# Substitutions in an antibody Fv against a mycobacterial barrel protein

The starting design is an antibody Fv, a pair of VH and VL domains, modelled against an allene oxide cyclase barrel-like domain-containing protein from Mycolicibacterium phocaicum. All structures and binding changes here are computed, and none has been measured in the lab.

Target sequence: MSTTPGRPAWTSGLPGPGDQFIFSGDVFDRQGGTKLGRTAGQCTTLSGNATSGDVSCTETFILDGGQISVQTLADRAAVFSKGETVPMSIVGGSGKYSKARGDGTVQVPPEVPNQTDANFVLNVLTN

Starting design: VH: EVQLVESGGGLVRPGRSLRLSCTVSGFTFRNSFMSWVRQAPGKGLEWISFIRNAFFFGTKEYAASVKGRFTISRDDSKNIAYLQMNSLKTEDTAVYYCTRLSPLRGSSGSTQAMDVWGQGTTVTVSS VL: DIQMTQSPSSLSASVGDRVTITCRTSQDIYSYLAWYQQKPGKAPKLLIFDADNLHTGVPSRFSGSGSGTVFTLTISSLQPEDFAAYYCQQLYRKRLTFGQGTRLEIK

Here is the predicted structure of the unmutated complex.
Amino acid sequence: MSTTPGRPAWTSGLPGPGDQFIFSGDVFDRQGGTKLGRTAGQCTTLSGNATSGDVSCTETFILDGGQISVQTLADRAAVFSKGETVPMSIVGGSGKYSKARGDGTVQVPPEVPNQTDANFVLNVLTN
Amino acid sequence: EVQLVESGGGLVRPGRSLRLSCTVSGFTFRNSFMSWVRQAPGKGLEWISFIRNAFFFGTKEYAASVKGRFTISRDDSKNIAYLQMNSLKTEDTAVYYCTRLSPLRGSSGSTQAMDVWGQGTTVTVSS
Amino acid sequence: DIQMTQSPSSLSASVGDRVTITCRTSQDIYSYLAWYQQKPGKAPKLLIFDADNLHTGVPSRFSGSGSGTVFTLTISSLQPEDFAAYYCQQLYRKRLTFGQGTRLEIK
């Protein structure tokens, strides 16, 4: 599953401990593909400074038939500077995804200018 | 009101340096991506550089024509973006525009566009 | 870098005409394309983003279409104030690029 979430802005803005980056956008099966739904979430800076630190991110995907929620704790530079692929957890869902669990990855592509584009791979287990 | 005001243009000899400033008001500068675009006399627009916000570690991108000679930077405490132009050549003669590169939400997903422009500052490089 | 080629490079048209400007790209940019208008002696202004979305305050006679490698800007009924240069820009790859521009003159 790949997404192209889009969002402006930020209400508070500084990337220090406690600061948030709030985002929303559409979900597509691949870049330029079929829209699967929409998404929104947040990243909160937990530690570090202008060049280092950790972020905690949560995101919920609103899909046909239900929702899937994910979270990660990651190195901010790995995600938002170096474009590395980082792991994330599927922490639950609703509707047809009510028993969702599993894992996945997220990568913010370094080659695009967009603030909010990301590629997700979600390995969803439903019983 | 949203304003971008460029300054620092002038007449300079080849091989010399010049620093342009872009003073920003009317929006939260520290959350924005900023860009420079130039236009040589009678010619089209040429993108020069952009700089991301501190959440993205202030990462920078450059056009091939200026990479290694020009440096974009920002001072979020003063709401100023800069373009340091070194080793200037006669072909660098242009009007230089500061612009805001904003995330926008379209019908097919997220994108970016240069939604605010300054009035430009003229740089003339000649013997 | 992604090459952006506009056609025509210039044209003359009469008030009330329908005008179409084409932007072709050297590779697929999906819908990551913007159009700008620049009047003589002025800074550019954003007209259209995401290929077909009008920016706030832009008259409805302007429209955009296309995806992939071919995009068009259409002015449905040309007005005297539309005399300007028009530029497309890709925002798909980090080295942003503009088309060479189209100069529109009103007869």

Numbering runs sequentially along each chain rather than following an antibody scheme. Binder residues are marked VH or VL, and unmarked residues belong to the target.

CDR-H2 presents an aromatic run, VH Phe55, Phe56 and Phe57, to a patch that includes Phe21 on a strand and the helical residues Arg76, Ala77, Phe80 and Ser81. CDR-H1 and CDR-H3 lie along the target's N-terminal loop, and VH Arg105 forms a salt bridge with Asp26. CDR-L1 meets Gln31 and Gly32, while CDR-L3 joins the VH domain in holding the loop from Glu111 to Gln115.

Each design is built from, and compared with, the best one so far, called the current lead.

## VH Ala54Met and VL Leu96Phe

VH Ala54, in CDR-H2, rests against Pro15, and VL Leu96, in CDR-L3, against Pro113. Both become larger hydrophobic residues. Under VH Ala54Met and VL Leu96Phe, predicted affinity for the target holds about steady.

VH Met54 reaches Leu14 instead of Pro15, and VL Phe96 finds no consistent partner. CDR-H3 also loses contacts with Pro5, Gly6 and Pro8. The added bulk seems to rearrange contacts without net benefit, and the starting design remains the current lead.

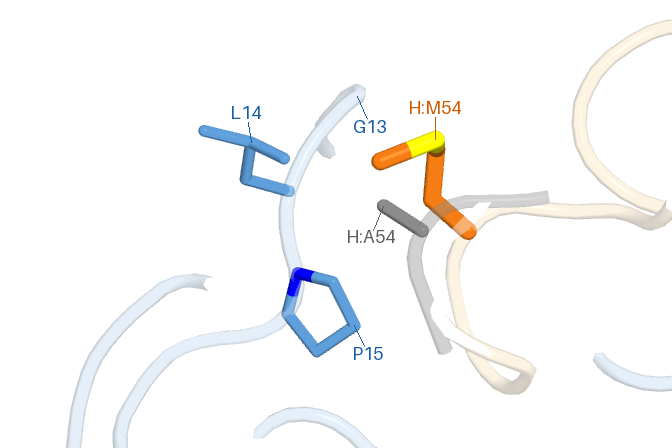
VH Ala54Met near Gly13, Leu14 and Pro15, with the old side chain in gray, the new one in orange and target residues in blue. These views use one predicted model apiece and draw its polar contacts as dashes; the description keeps to bonds found in a majority of the models.

## VH Pro103Glu

VH Pro103, in CDR-H3, lies against Arg7 and Pro8. Note that VH Pro103Glu is expected to weaken the complex with the target.

The variant cannot be placed reliably, so its contacts are unknown. Glutamate might seem a natural partner for Arg7, but proline offers a compact nonpolar surface and restricts the backbone. Losing either could outweigh a possible charge pair. The proline stays.

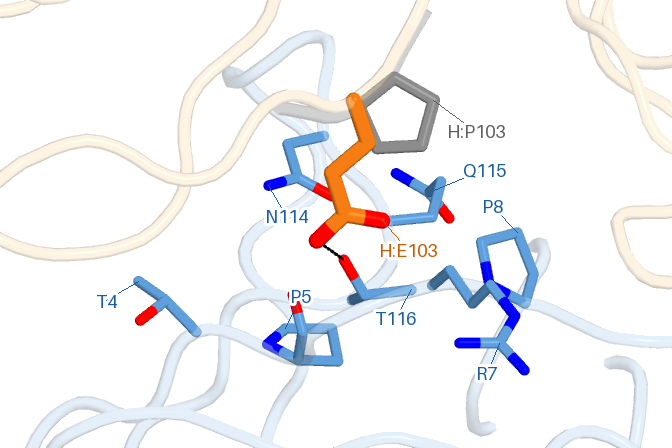
VH Pro103Glu with nearby target residues, including Arg7, Pro8 and Asn114.

## VH Phe56Lys and VH Ser108Gly

VH Phe56 sits against Phe21, Phe80 and Gln115, whereas VH Ser108, in CDR-H3, only grazes Asp26 and Phe28. If you make VH Phe56Lys and VH Ser108Gly together, predicted binding goes down.

No dependable pose emerges. Lysine would put a charge beside aromatic rings, which is probably costly, and glycine may loosen CDR-H3. The two effects cannot be separated, and neither substitution is kept.

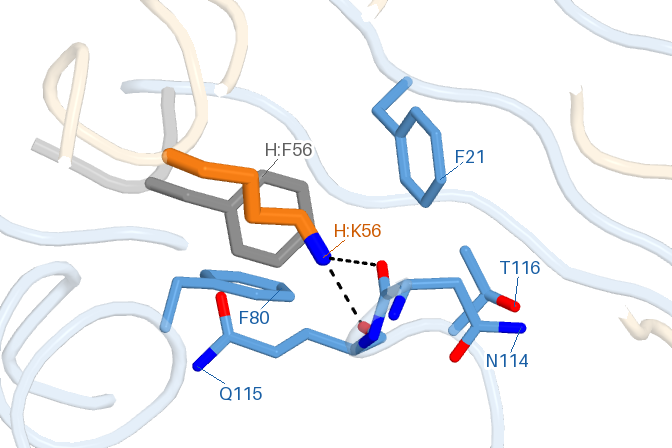
VH Phe56Lys with nearby target residues, including Phe21, Phe80 and Gln115.

## VH Asn53Ile

VH Asn53 lies in CDR-H2, just ahead of the aromatic run, and makes no lasting contact with the target. VH Asn53Ile strengthens binding in the prediction, and this design becomes the current lead.

The isoleucine has no consistent target partner either. VH Phe55 gains contact with Cys43, while VH Ala54 leaves Pro15 and VH Pro103 leaves Arg7. The benefit may therefore be indirect, with a branched hydrophobic side chain changing how the loop presents its neighbors.

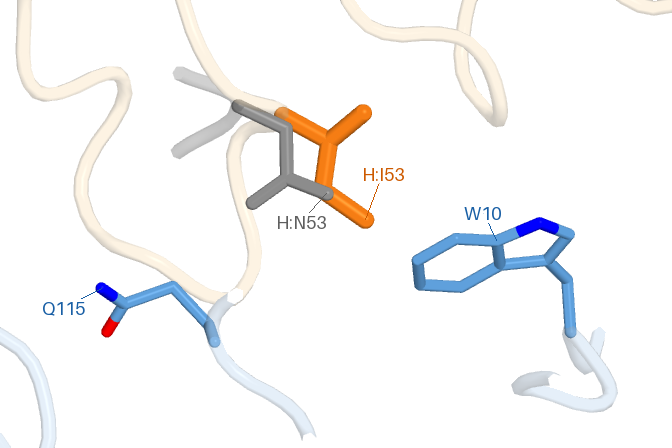
VH Asn53Ile shown with Trp10 and Gln115.

## VL Tyr30Lys

VL Tyr30, in CDR-L1, lays its ring against Gln31 and Gly32. When VL Tyr30Lys is introduced into the current lead, predicted binding declines.

The variant's placement is too uncertain to read contacts from. Glycine leaves the target backbone exposed, and a flat ring plausibly covers it better than a flexible, charged chain does. The substitution is dropped.

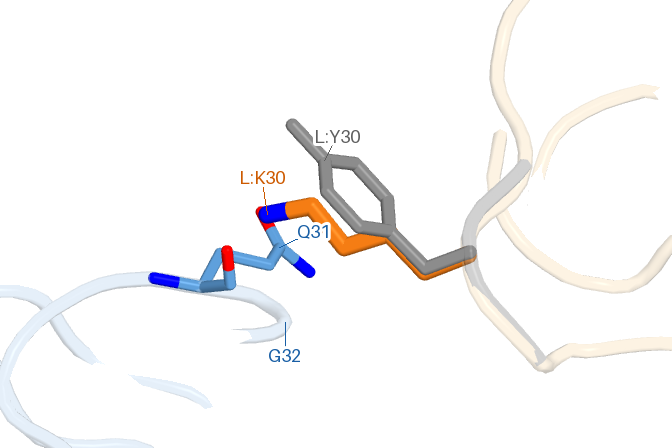
VL Tyr30Lys laid onto the earlier design's pose, beside Gln31 and Gly32.

## VL Leu91Phe

VL Leu91, in CDR-L3, just brushes Pro113. Bearing VL Leu91Phe, the binder is predicted to bind with about the same strength.

The phenylalanine is equally marginal to Pro113. Aromatic rings can stack well on proline, but this one apparently is not positioned to do so. The current lead stands.

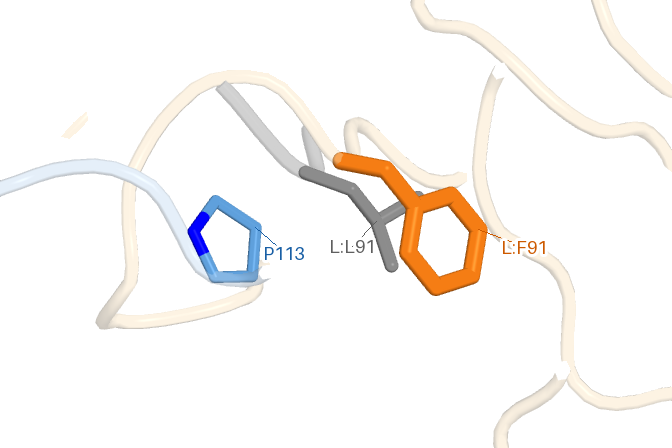
VL Leu91Phe beside Pro113.

## VL Tyr92Val

The neighboring VL Tyr92 makes only glancing contact with Gln31, Glu111, Val112 and Pro113. Under VL Tyr92Val, computed affinity holds roughly steady.

Valine skims the same residues, and the backbone of VH Gly109 gains a hydrogen bond to Asp26. Since a much smaller side chain serves as well, the tyrosine ring probably contributes little. Valine is not carried forward.

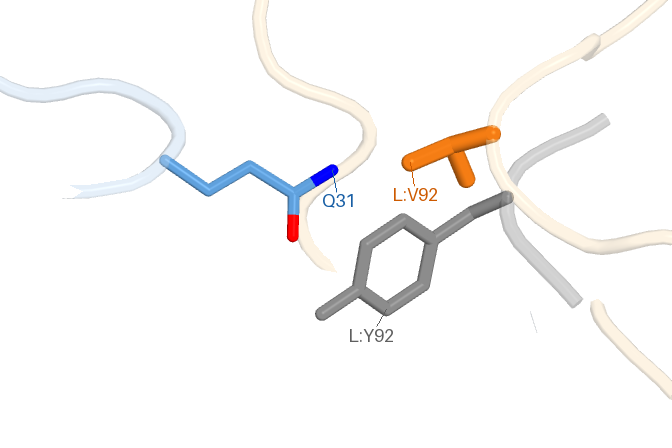
VL Tyr92Val shown with Gln31.

## VH Arg30Tyr

In the current lead, VH Arg30 of CDR-H1 has only a light touch on Gly13. VH Arg30Tyr is expected to leave the complex essentially unchanged.

Tyrosine settles more fully against Gly13, and VH Ala54 regains Pro15. These contacts bring no predicted advantage, perhaps because they lie at the rim of the interface. The arginine stays.

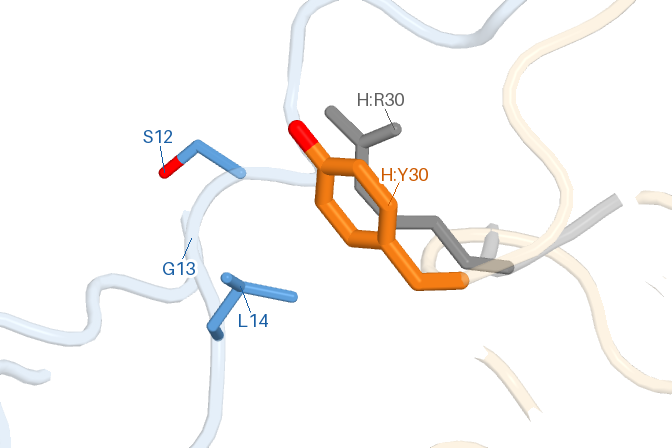
VH Arg30Tyr beside Ser12, Gly13 and Leu14.

## VH Arg105His

VH Arg105, in CDR-H3, only skims Ser24, Gly25 and Asp26 in the current lead. If you make VH Arg105His, predicted binding stays about where it is.

Histidine makes similarly faint contacts with Pro5, Gly6 and Ser24. Elsewhere, VH Arg30 gains a hydrogen bond to the Thr11 backbone, and VH Ser110 meets Thr4. The arginine's charge seems dispensable in this design, though histidine offers no gain and is not kept.

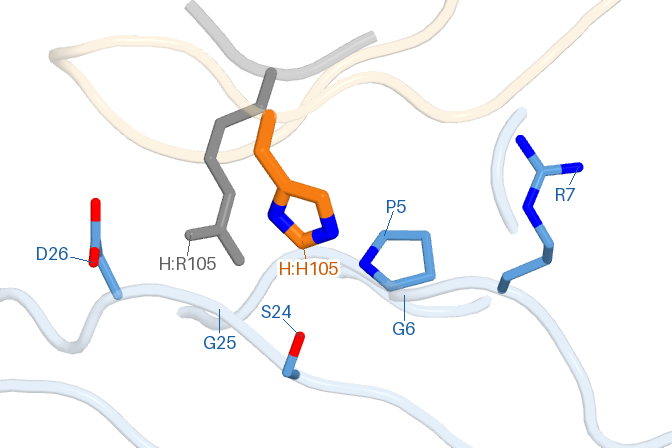
VH Arg105His with Pro5 to Arg7 and Ser24 to Asp26.

## VH Ser110Asn and VL Tyr30Phe

VH Ser110, in CDR-H3, sits loosely among Gly6, Arg7, Asn114, Thr116 and Asp117. VL Tyr30 still covers Gln31 and Gly32. Together, VH Ser110Asn and VL Tyr30Phe strengthen predicted binding, and both enter the current lead.

VH Asn110 forms a hydrogen bond to the Ser24 backbone, VL Phe30 keeps the tyrosine's contacts, and VH Phe55 gains Asp19. Asparagine's longer reach and amide group may suit exposed backbone, but this design alone cannot apportion the credit.

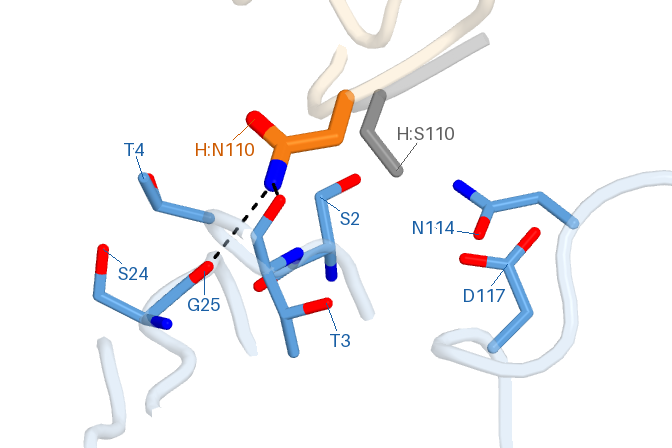
VH Ser110Asn with nearby target residues, including Ser24, Gly25, Asn114 and Asp117.

## VL Phe30Tyr

VL Phe30 rests on Gln31 and Gly32, and this substitution restores its hydroxyl while keeping VH Asn110. When VL Phe30Tyr is introduced, modelled binding holds about steady.

Tyrosine covers the same residues. Taken with the lysine result, this suggests that the ring matters and the hydroxyl does not. It also points to VH Ser110Asn as the source of the preceding gain. The current lead keeps VL Phe30.

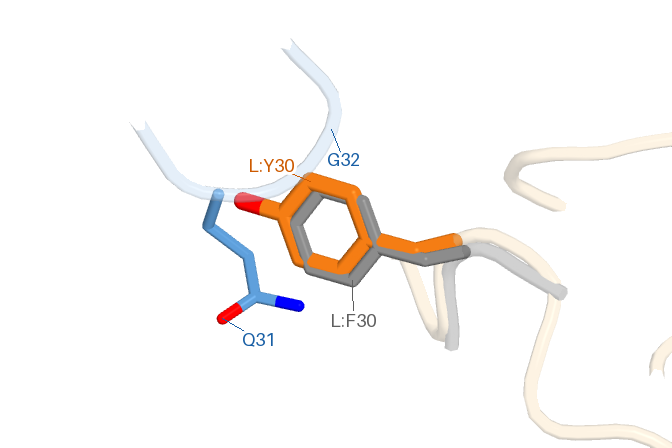
VL Phe30Tyr beside Gln31 and Gly32.

## VH Phe57Leu

VH Phe57 spans the loop residues Ala50 and Thr51 and the helical Arg76, Ala77 and Ser81. Bearing VH Phe57Leu, the binder is predicted to bind far more strongly, and it becomes the current lead.

Leucine keeps Thr51, Arg76 and Ala77, gives up Ala50 and Ser81, and gains Phe80. VH Ile53 now reaches Phe21, and the VH Ala54 backbone hydrogen-bonds to Arg76, although VH Arg105 loses Gly25. A smaller, still hydrophobic side chain probably lets the whole CDR-H2 loop seat more closely against the helix and strand.

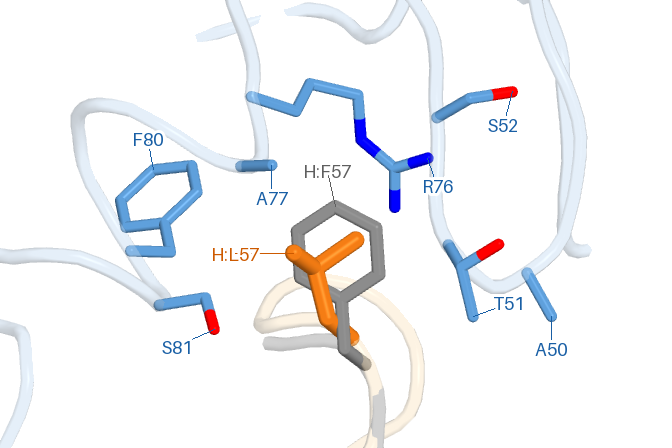
VH Phe57Leu with nearby target residues, including Thr51, Arg76, Ala77 and Phe80.

## VH Arg52Ile and VH Phe56Trp

VH Arg52, in CDR-H2, hydrogen-bonds to the backbone of Val112 and Pro113 and leans on Gln115. VH Phe56 contacts Phe21, Phe80 and Gln115. Under VH Arg52Ile and VH Phe56Trp, predicted affinity falls sharply.

The complex has no trustworthy pose. Isoleucine cannot supply arginine's side-chain hydrogen bonds, and tryptophan may be too large for the space phenylalanine fills. Either or both could be responsible, and neither is kept.

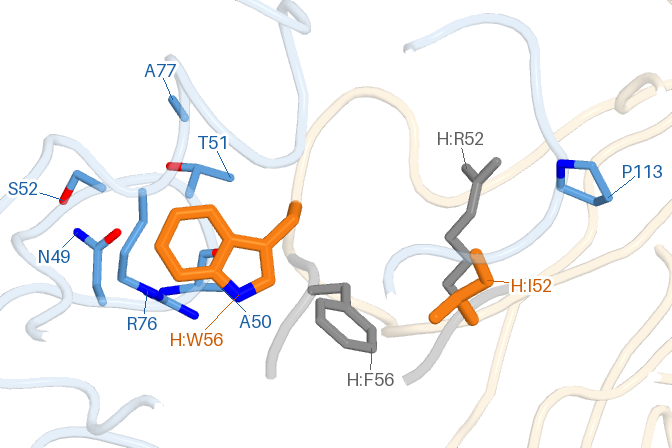
VH Arg52Ile and VH Phe56Trp laid onto the earlier design's pose, with target residues including Thr51, Arg76 and Pro113.

## VL Arg93Met

VL Arg93, in CDR-L3, lies alongside Glu111. VL Arg93Met is expected to leave the complex about as stable as before.

Methionine makes the same contact, suggesting that the arginine contributes through its aliphatic stem more than its charge. The current lead is unchanged.

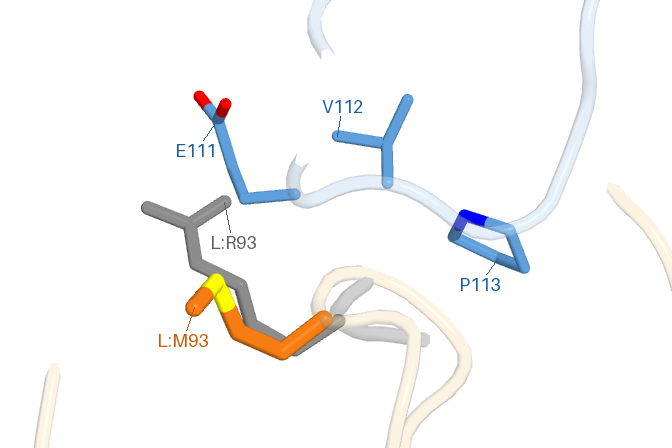
VL Arg93Met beside Glu111, Val112 and Pro113.

## The resulting design

The best design overall carries VH Asn53Ile, VH Phe57Leu, VH Ser110Asn and VL Tyr30Phe. It is predicted to bind far better than the starting design, and its interface is modelled with confidence.

Final design: VH: EVQLVESGGGLVRPGRSLRLSCTVSGFTFRNSFMSWVRQAPGKGLEWISFIRIAFFLGTKEYAASVKGRFTISRDDSKNIAYLQMNSLKTEDTAVYYCTRLSPLRGSSGNTQAMDVWGQGTTVTVSS VL: DIQMTQSPSSLSASVGDRVTITCRTSQDIFSYLAWYQQKPGKAPKLLIFDADNLHTGVPSRFSGSGSGTVFTLTISSLQPEDFAAYYCQQLYRKRLTFGQGTRLEIK

Some polar contacts shift along the way. VH Asn110 now bonds to the backbone of Arg7 rather than Ser24, and salt bridges link VH Arg30 to Asp19 and VH Arg105 to Asp26.

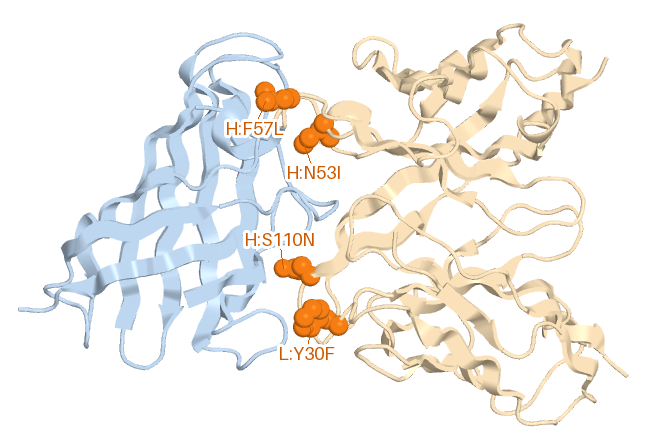
The whole final complex, with the target in pale blue, the binder in pale orange and the side chains that differ from the start as orange spheres.

## What this target wants from a binder

The predictions favor a closely fitted hydrophobic CDR-H2 against Phe21 and the helix bearing Arg76 and Phe80. That means isoleucine at VH 53, the phenylalanines retained at VH 55 and 56, and leucine in preference to phenylalanine at VH 57.

Around this core, they favor asparagine at VH 110 to bond with target backbone, proline at VH 103, and either aromatic ring tested at VL 30 to cover Gln31 and Gly32. VH Arg52 ties down the Val112 and Pro113 backbone and looks worth keeping. VH 30 and 105 and VL 91 to 93 tolerate the substitutions tried, without predicted gain.

The models argue against glutamate at VH 103 and lysine at VL 30. Lysine or tryptophan at VH 56 and isoleucine at VH 52 are also suspect, although each was tested only as part of a pair. Extra bulk brings no predicted gain in these designs, where fit appears to count for more than size.